The target was a MarR family transcriptional regulator from Carboxydothermus.

Target sequence: MEELLHRLAAVFKFKEEWQLEKTGLSSQELFVLEHLQEGEKFRFGQFARKFGLKPSTLTGIIDRLEQKGLVMRKRDEKDRKAVYLVLTDKGRELVAEHFQEDREFYQALLKNLTYREKQQFLDLLTKILPADLGELLPGGEEK

Starting minibinder sequence: SSSSGSSAAKRARKIAKYTEIREELMEELRRAREEGSEEARRKAAILEMEIALVDRLLAVLRA

A model of the two together, with the target as the first chain:
């Protein structure tokens, strides 16, 4: 059991490393892009607090993403003190490709399961997942 | 590019790392296929997935 779970974790790790190498992104950069959904706007300060990032750390990530042409800062037209983050067209294309790769990967991962087996898998997965992540990783802050 | 401490040097280290990992995975797969138990068959299936992803990663690094 433990060895198979450890090897399965390695599969997900290699998938992520392949995706990061393809895009030239760090894991922190990809994390930020994934949370900048199309049409959503996050004020810089709110984003930093939501994900537990120091403002200086987030600034560095955003600077690198802007240098890559994936993100831009915009001022709120109604609140000139507010700066929020948006994806560029290039950033949206990159994020869309990333999510498509994930869909294809999960489809391939589960392809040998019958319909009934997929439902059984989802049920079992629900039983092992905690109500929130804080229960799985004790000592962390919970909402 | 070939300058020391550069992106090319970092890429070369990654290629060497994942080439060695691939060789180890291939040897583990060979042993699992020879054993033939149900547990060994399950391990072999996961090893095949690991190798396929390592090969994709190596292809990107070598491109």
């Amino acid at each position: 059991m433990e060895e198979l779970l450890h090897r399965l974790a390695a599969v997900f790790k290699f998938k992520e490393e392949w995706q990061l190498e393809k895009t030239g992104l760090s894991s922190q950069e990809l994390f930020v892009l994934e949370h900048l959904q199309e049409g959503e706007k996050f004020r810089f300060g709110q984003f930093a607090r939501k994900f537990g990032l120091k403002p200086s750390t987030l600034t560095g990530i955003i600077d690198r993403l802007e240098q890559k042409g994936l993100v831009m800062r915009k001022r709120d037209e109604k609140d000139r003190k507010a700066v929020y983050l948006v994806l560029t067209d290039k950033g949206r294309e990159l994020v869309a490709e990333h999510f498509q790769e994930d869909r294809e990967f999960y489809q391939a991962l589960l392809k040998n399961l019958t319909y009934r087996e997929k439902q059984q898998f989802l049920d079992l997965l629900t039983k092992i997942l905690p109500a929130d992540l804080g229960e799985l990783l004790p000592g962390g802050e919970e909402k | 590019s070939s300058s020391s401490g550069s992106s090319a040097a970092k890429r070369a280290r990654k290629i060497a790392k994942y080439t060695e990992i691939r060789e180890e995975l291939m040897e583990e797969l060979r042993r699992a296929r020879e054993e033939g138990s149900e547990e060994a068959r399950r391990k072999a299936a996961i090893l095949e997935m690991e190798i396929a992803l390592v090969d994709r990663l190596l292809a990107v690094l070598r491109a």

All structures and binding outcomes described here were computational estimates, and none was measured.

When R42Y and L53F were applied to the starting design, the initial reference, predicted binding stayed about the same. Binder Tyr42 lay against target Leu4, as arginine had. Binder Phe53 kept the leucine's contacts with target Val11, Phe14 and Lys15 and added Trp18 and Phe105. The wider contact brought no evident benefit, and neither replacement was kept.

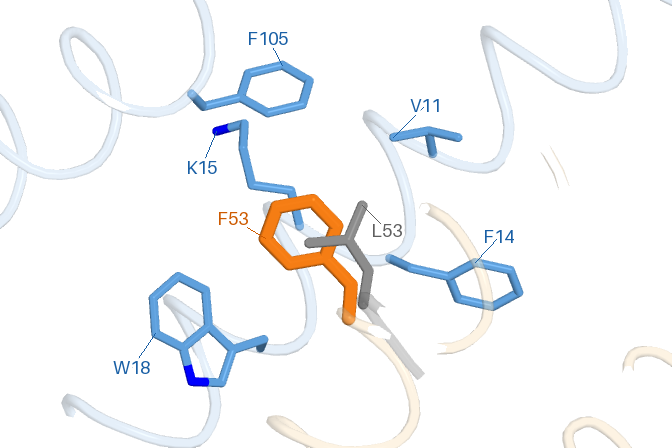
L53F is shown with the old side chain in gray, the new one in orange, and target Val11, Phe14, Lys15, Trp18 and Phe105 in blue. Dashes in these pictures mark polar contacts in a single prediction; only those that persist from model to model count as bonds in the text.

The computed verdict on S7A, R41K, E50Q and L53F was reduced binding, and the variant, which could not be placed reliably on the target, was dropped. Binder Ser7 and Arg41 had made no steady contact, whereas Glu50 had formed a salt bridge with target Arg7. Loss of that charge was a plausible cause, although this variant did not isolate it.

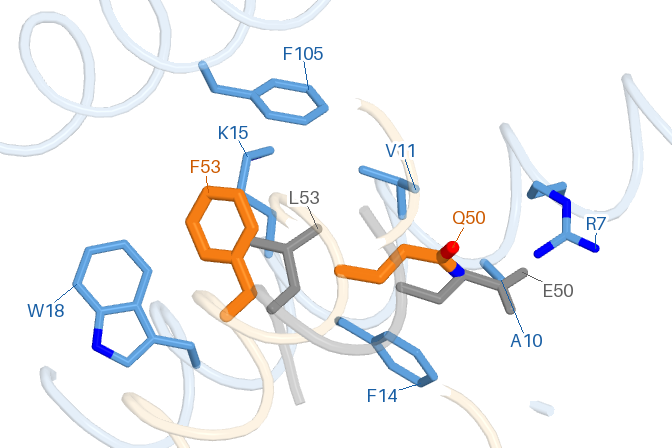
L53F and E50Q are shown with target Arg7, Val11, Phe14 and Trp18.

In the computational screen, E50W was predicted to weaken binding greatly and was rejected. Binder Glu50 had both paired with target Arg7 and rested on Phe14. No dependable arrangement emerged with tryptophan, which suggested that a large neutral ring could not stand in for the carboxylate.

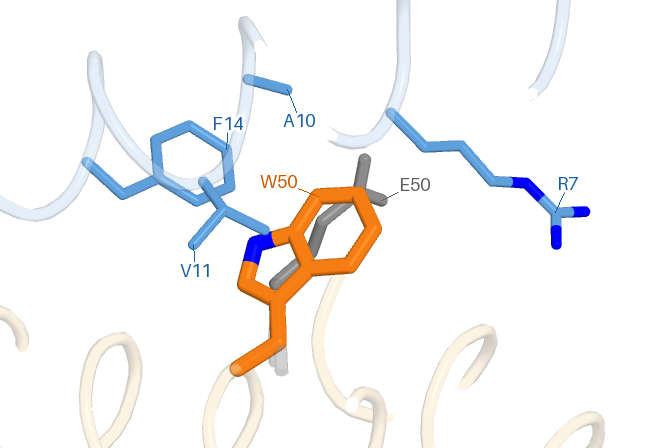
E50W is shown with target Arg7, Ala10, Val11 and Phe14.

The predicted change in binding for L47Q with R56V was a large decrease, so the reference stood. Binder Leu47 had packed against target Arg7, and binder Arg56 against target Trp18. Polar glutamine and short, branched valine might each have spoiled that packing, but the variant's position was too uncertain to tell.

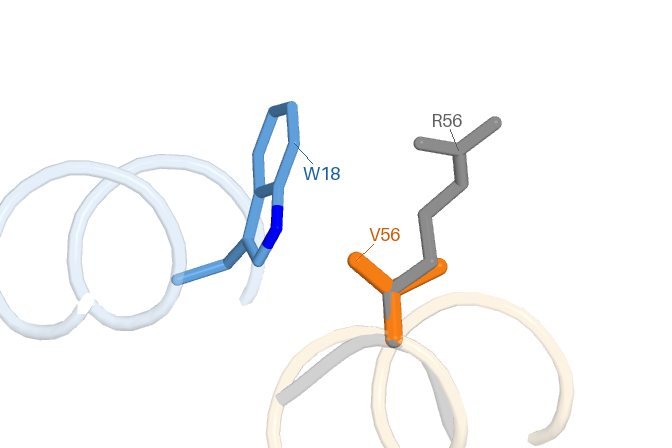
R56V is superimposed on the reference pose beside target Trp18.

The complex bearing M49F, E50I, L53D and L57N was modelled as looser than the reference, with no well-defined geometry, and was set aside. The original binder residues had covered a target surface including Val11, Phe14, Trp18 and Leu109. Polar groups at positions 53 and 57 probably suited this nonpolar patch poorly, and isoleucine could not form the salt bridge to target Arg7.

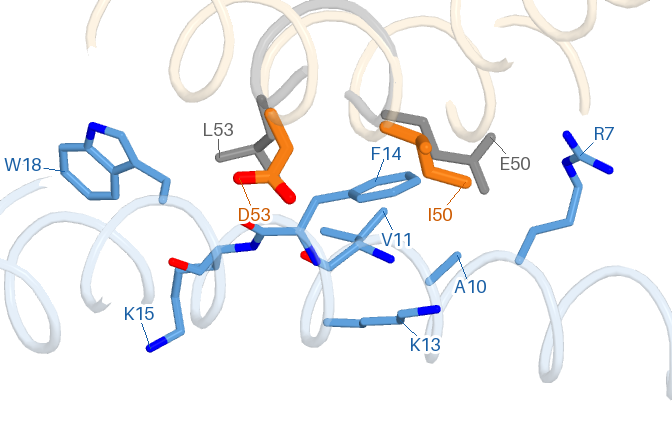
L53D and E50I are superimposed on the reference pose near target Arg7, Val11, Phe14 and Lys15.

With R56F in place, the reference was expected to remain by far the better binder and was retained. Phenylalanine might in principle have stacked on target Trp18, but no reliable complex was obtained. The flexible, positively charged chain of binder Arg56 apparently suited that ring better.

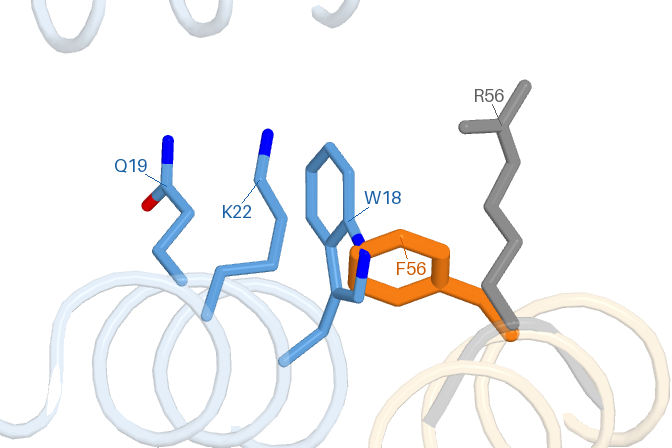
R56F is superimposed on the reference pose near target Trp18, Gln19 and Lys22.

When L57I was applied, predicted binding strengthened, and this variant became the reference. Binder Leu57 had touched target Glu17, Trp18 and Glu21, whereas isoleucine exchanged Glu21 for Phe14. Binder Ile21 also gained contact with target Phe14 as binder Tyr18 lost it. Branching nearer the backbone may have directed nonpolar surface toward the aromatic ring and away from a charged residue.

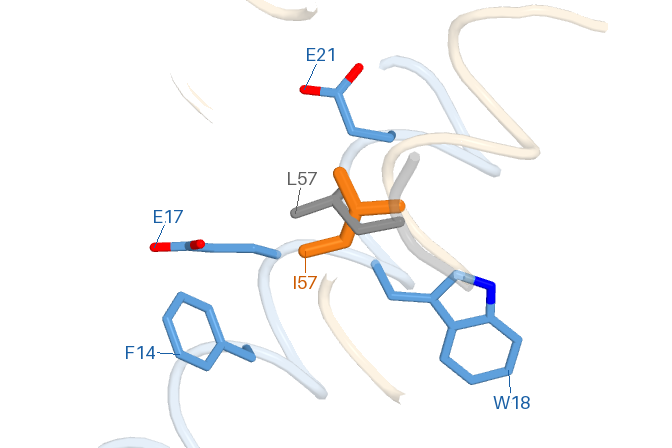
L57I is shown with target Phe14, Glu17, Trp18 and Glu21.

The computed verdict on L53F alone was essentially unchanged binding, and it was not adopted. Binder Leu53 already reached target Val11, Phe14, Lys15 and Phe105 in this reference, and phenylalanine added Trp18. Either large nonpolar side chain seemed to fill the site adequately.

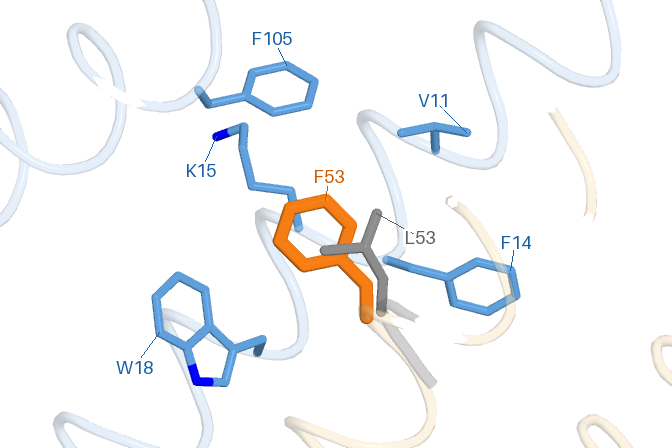
L53F is shown with target Val11, Phe14, Lys15, Trp18 and Phe105.

In the screen, L25W with E50D was predicted to weaken binding sharply and was discarded. Binder Leu25 had only grazed target Arg7 and Phe14, both partners of binder Glu50. Tryptophan may have crowded this spot, or aspartate may have been too short for the salt bridge. Without a trustworthy structure, the two could not be distinguished.

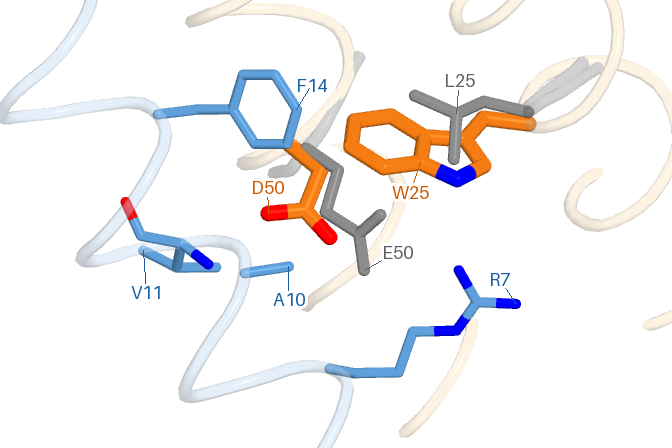
E50D and L25W are shown with target Arg7, Ala10, Val11 and Phe14.

The predicted change for R56W was a large loss of binding, leaving the reference in place. Binder Arg56 had lain against target Trp18, but the variant found no settled position. As with phenylalanine, an aromatic ring seemed a poor substitute for a flexible cation.

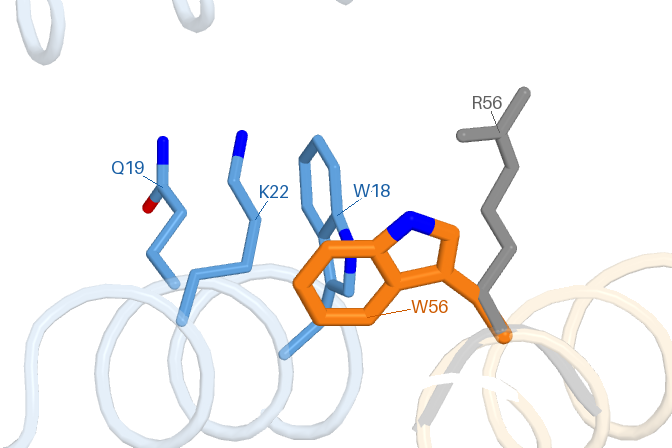
R56W is superimposed on the reference pose near target Trp18, Gln19 and Lys22.

The complex bearing E50F was modelled as much looser, with an uncertain orientation, and was rejected. Although binder Glu50 had adjoined target Phe14, any aromatic packing there apparently could not repay the loss of the salt bridge to target Arg7.

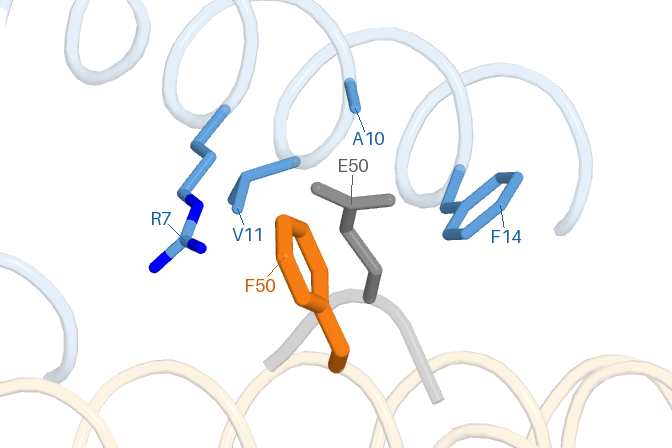
E50F is shown with target Arg7, Ala10, Val11 and Phe14.

With L47D and L53S introduced, the reference was expected to bind far better than the variant and was kept. The binder sat differently on the target: Asp47 made no steady contact where leucine had met target Arg7, and Ser53 merely brushed target Arg103. Exchanging both leucines for small polar residues probably removed packing that had held the original arrangement.

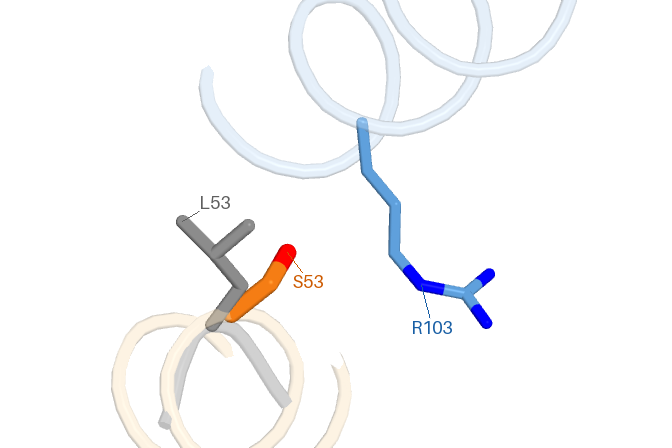
L53S is shown near target Arg103, with the reference binder superimposed on the variant's pose.

When E50Q was applied alone, predicted binding weakened greatly, and the replacement was dropped. Binder Gln50 still touched target Phe14 but formed no salt bridge with Arg7. Binder Lys43 now lay near that like-charged arginine, and binder Ile57 lost target Phe14. Because glutamine is close to glutamate in size, the result pointed to a need for the negative charge.

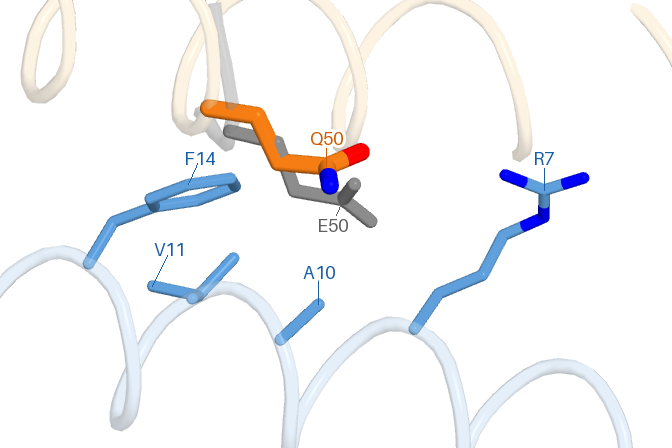
E50Q is shown with target Arg7, Ala10, Val11 and Phe14.

The computed verdict on I46L with R56K was improved binding, and both entered the reference. Binder Leu46 kept the isoleucine's contacts with target Leu4 and Arg7 and added Leu8, while binder Lys56 preserved a positive chain against target Trp18. Binder Glu50 also gained target Val11. A better nonpolar fit was plausible, but neither replacement could be credited alone.

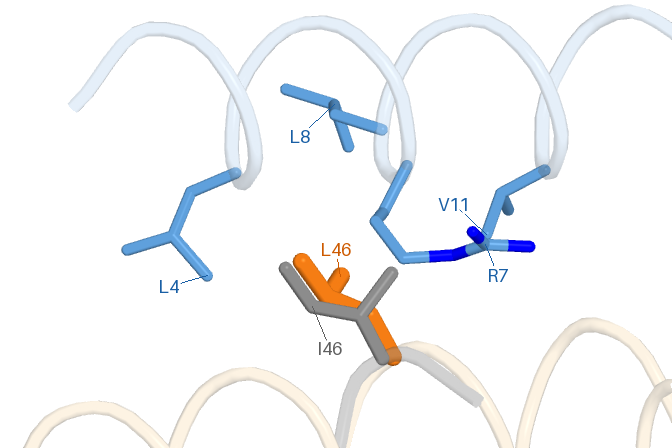
I46L is shown with target Leu4, Arg7, Leu8 and Val11.

In the screen, L53A was predicted to weaken binding severely and was not kept. Binder Ala53 retained target Phe14 but lost Val11, Lys15 and Phe105. A methyl group probably left empty much of the site that leucine or phenylalanine could fill.

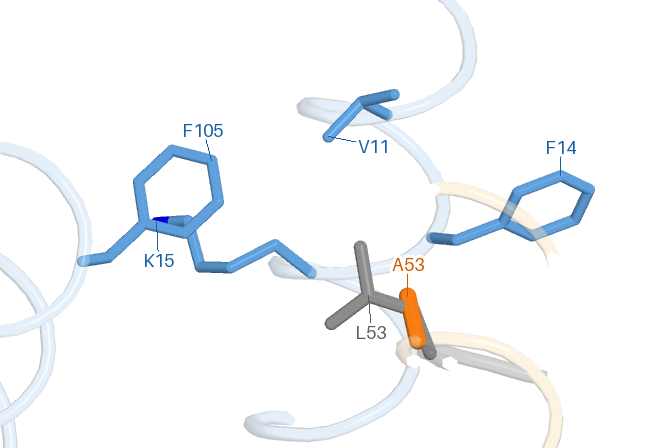
L53A is shown with target Val11, Phe14, Lys15 and Phe105.

The predicted change for E28K, E50F, L53E and L61Y was a steep fall in binding, with no credible placement, and the reference stood. Binder Glu28 and Glu50 had both formed salt bridges with target Arg7, while binder Leu61 had scarcely reached target Glu21. Removing both bridges and putting a charge in the largely nonpolar site of binder Leu53 could each have contributed.

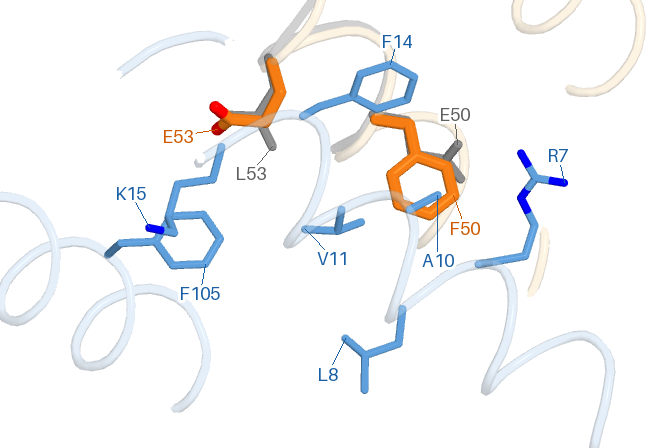
E50F and L53E are superimposed on the reference pose near target Arg7, Val11, Phe14 and Phe105.

With I21T, E28L, A45P and L53F introduced, the reference was expected to be outperformed, and all four were carried forward. Binder Thr21 still met target Phe14, Leu28 gave up the salt bridge to target Arg7, and Pro45, like alanine, made no steady contact. Binder Phe53 added target Trp18, while binder Leu46 and Glu50 gained packing against target Val11 and Arg7, respectively. Proline usually strains a helix and L53F alone had been neutral, so the contacts did not clearly explain the gain.

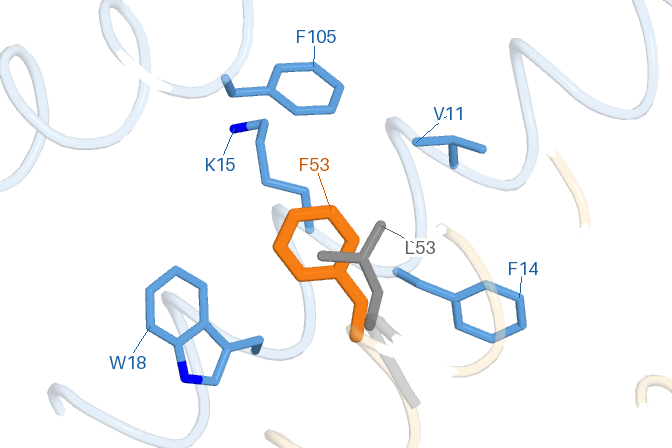
L53F is shown with target Val11, Phe14, Lys15, Trp18 and Phe105.

When E50Q and A52F were applied, predicted binding weakened greatly, and both were rejected. Binder position 52 made no steady contact before or after. Binder Gln50 still lay against target Ala10, Val11 and Phe14 but offered Arg7 a hydrogen bond in place of the salt bridge, again suggesting that a neutral partner was insufficient.

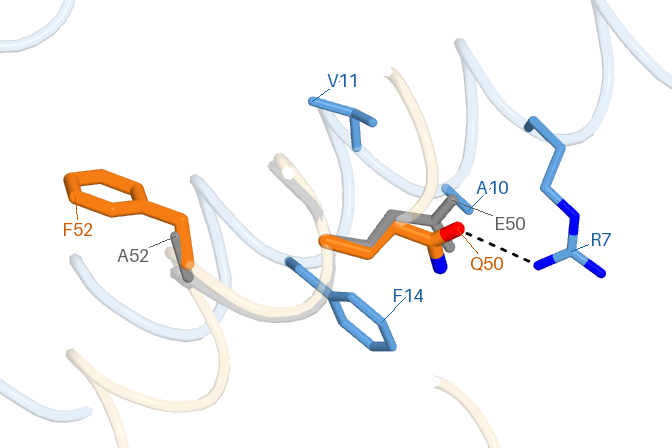
E50Q and A52F are shown with target Arg7, Ala10, Val11 and Phe14.

The computed verdict on K14M with L25A was greatly reduced binding, and the reference was retained. Binder Lys14 had formed a salt bridge with target Glu21, which methionine hardly reached. Binder Ala25 lost the leucine's faint contact with target Phe14, and binder Glu50 lost packing against target Arg7, Ala10 and Val11. Either the missing ion pair or reduced support for the neighboring binder helix could have been responsible.

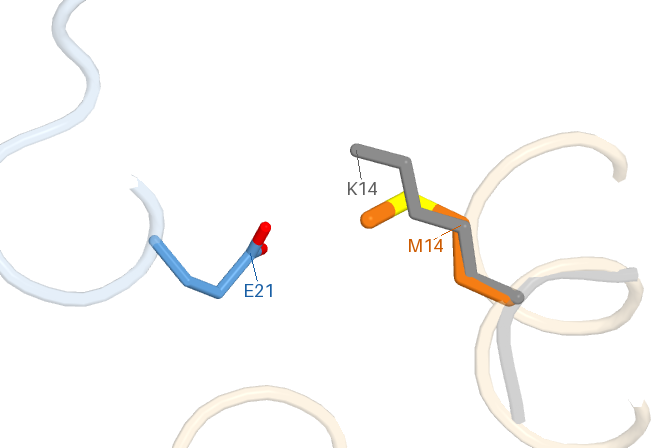
K14M is shown with target Glu21.

The best design overall carried I21T, E28L, A45P, I46L, L53F, R56K and L57I. It had a confidently modelled interface and was predicted to bind far better than the starting design.

Final sequence: SSSSGSSAAKRARKIAKYTETREELMELLRRAREEGSEEARRKAPLLEMEIAFVDKILAVLRA

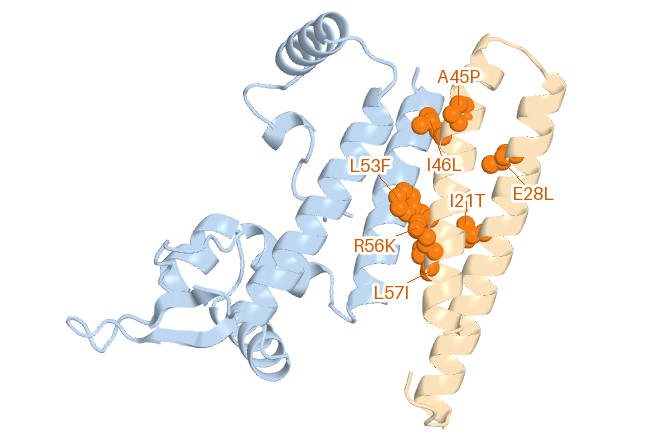
The final complex is shown with the target in pale blue, the binder in pale orange, and side chains differing from the start as orange spheres.

Taken together, the predictions favored a binder whose second helix laid nonpolar side chains along target Leu4, Leu8, Val11, Phe14 and Trp18. Binder position 53 called for a large hydrophobic residue, either leucine or phenylalanine, and position 57 did better with isoleucine than leucine. Leucine at 46 extended this surface, although it was tested only alongside another replacement.

The predictions also favored particular charges on the binder: glutamate at 50 facing target Arg7, arginine or lysine at 56 against target Trp18 and, less certainly, lysine at 14 facing target Glu21. The salt bridge from binder position 28 was dispensable in one combination. The choices to avoid were neutral residues at 50, aromatic rings at 56 and alanine at 53, along with polar or acidic residues at 53, which were tried only in combinations.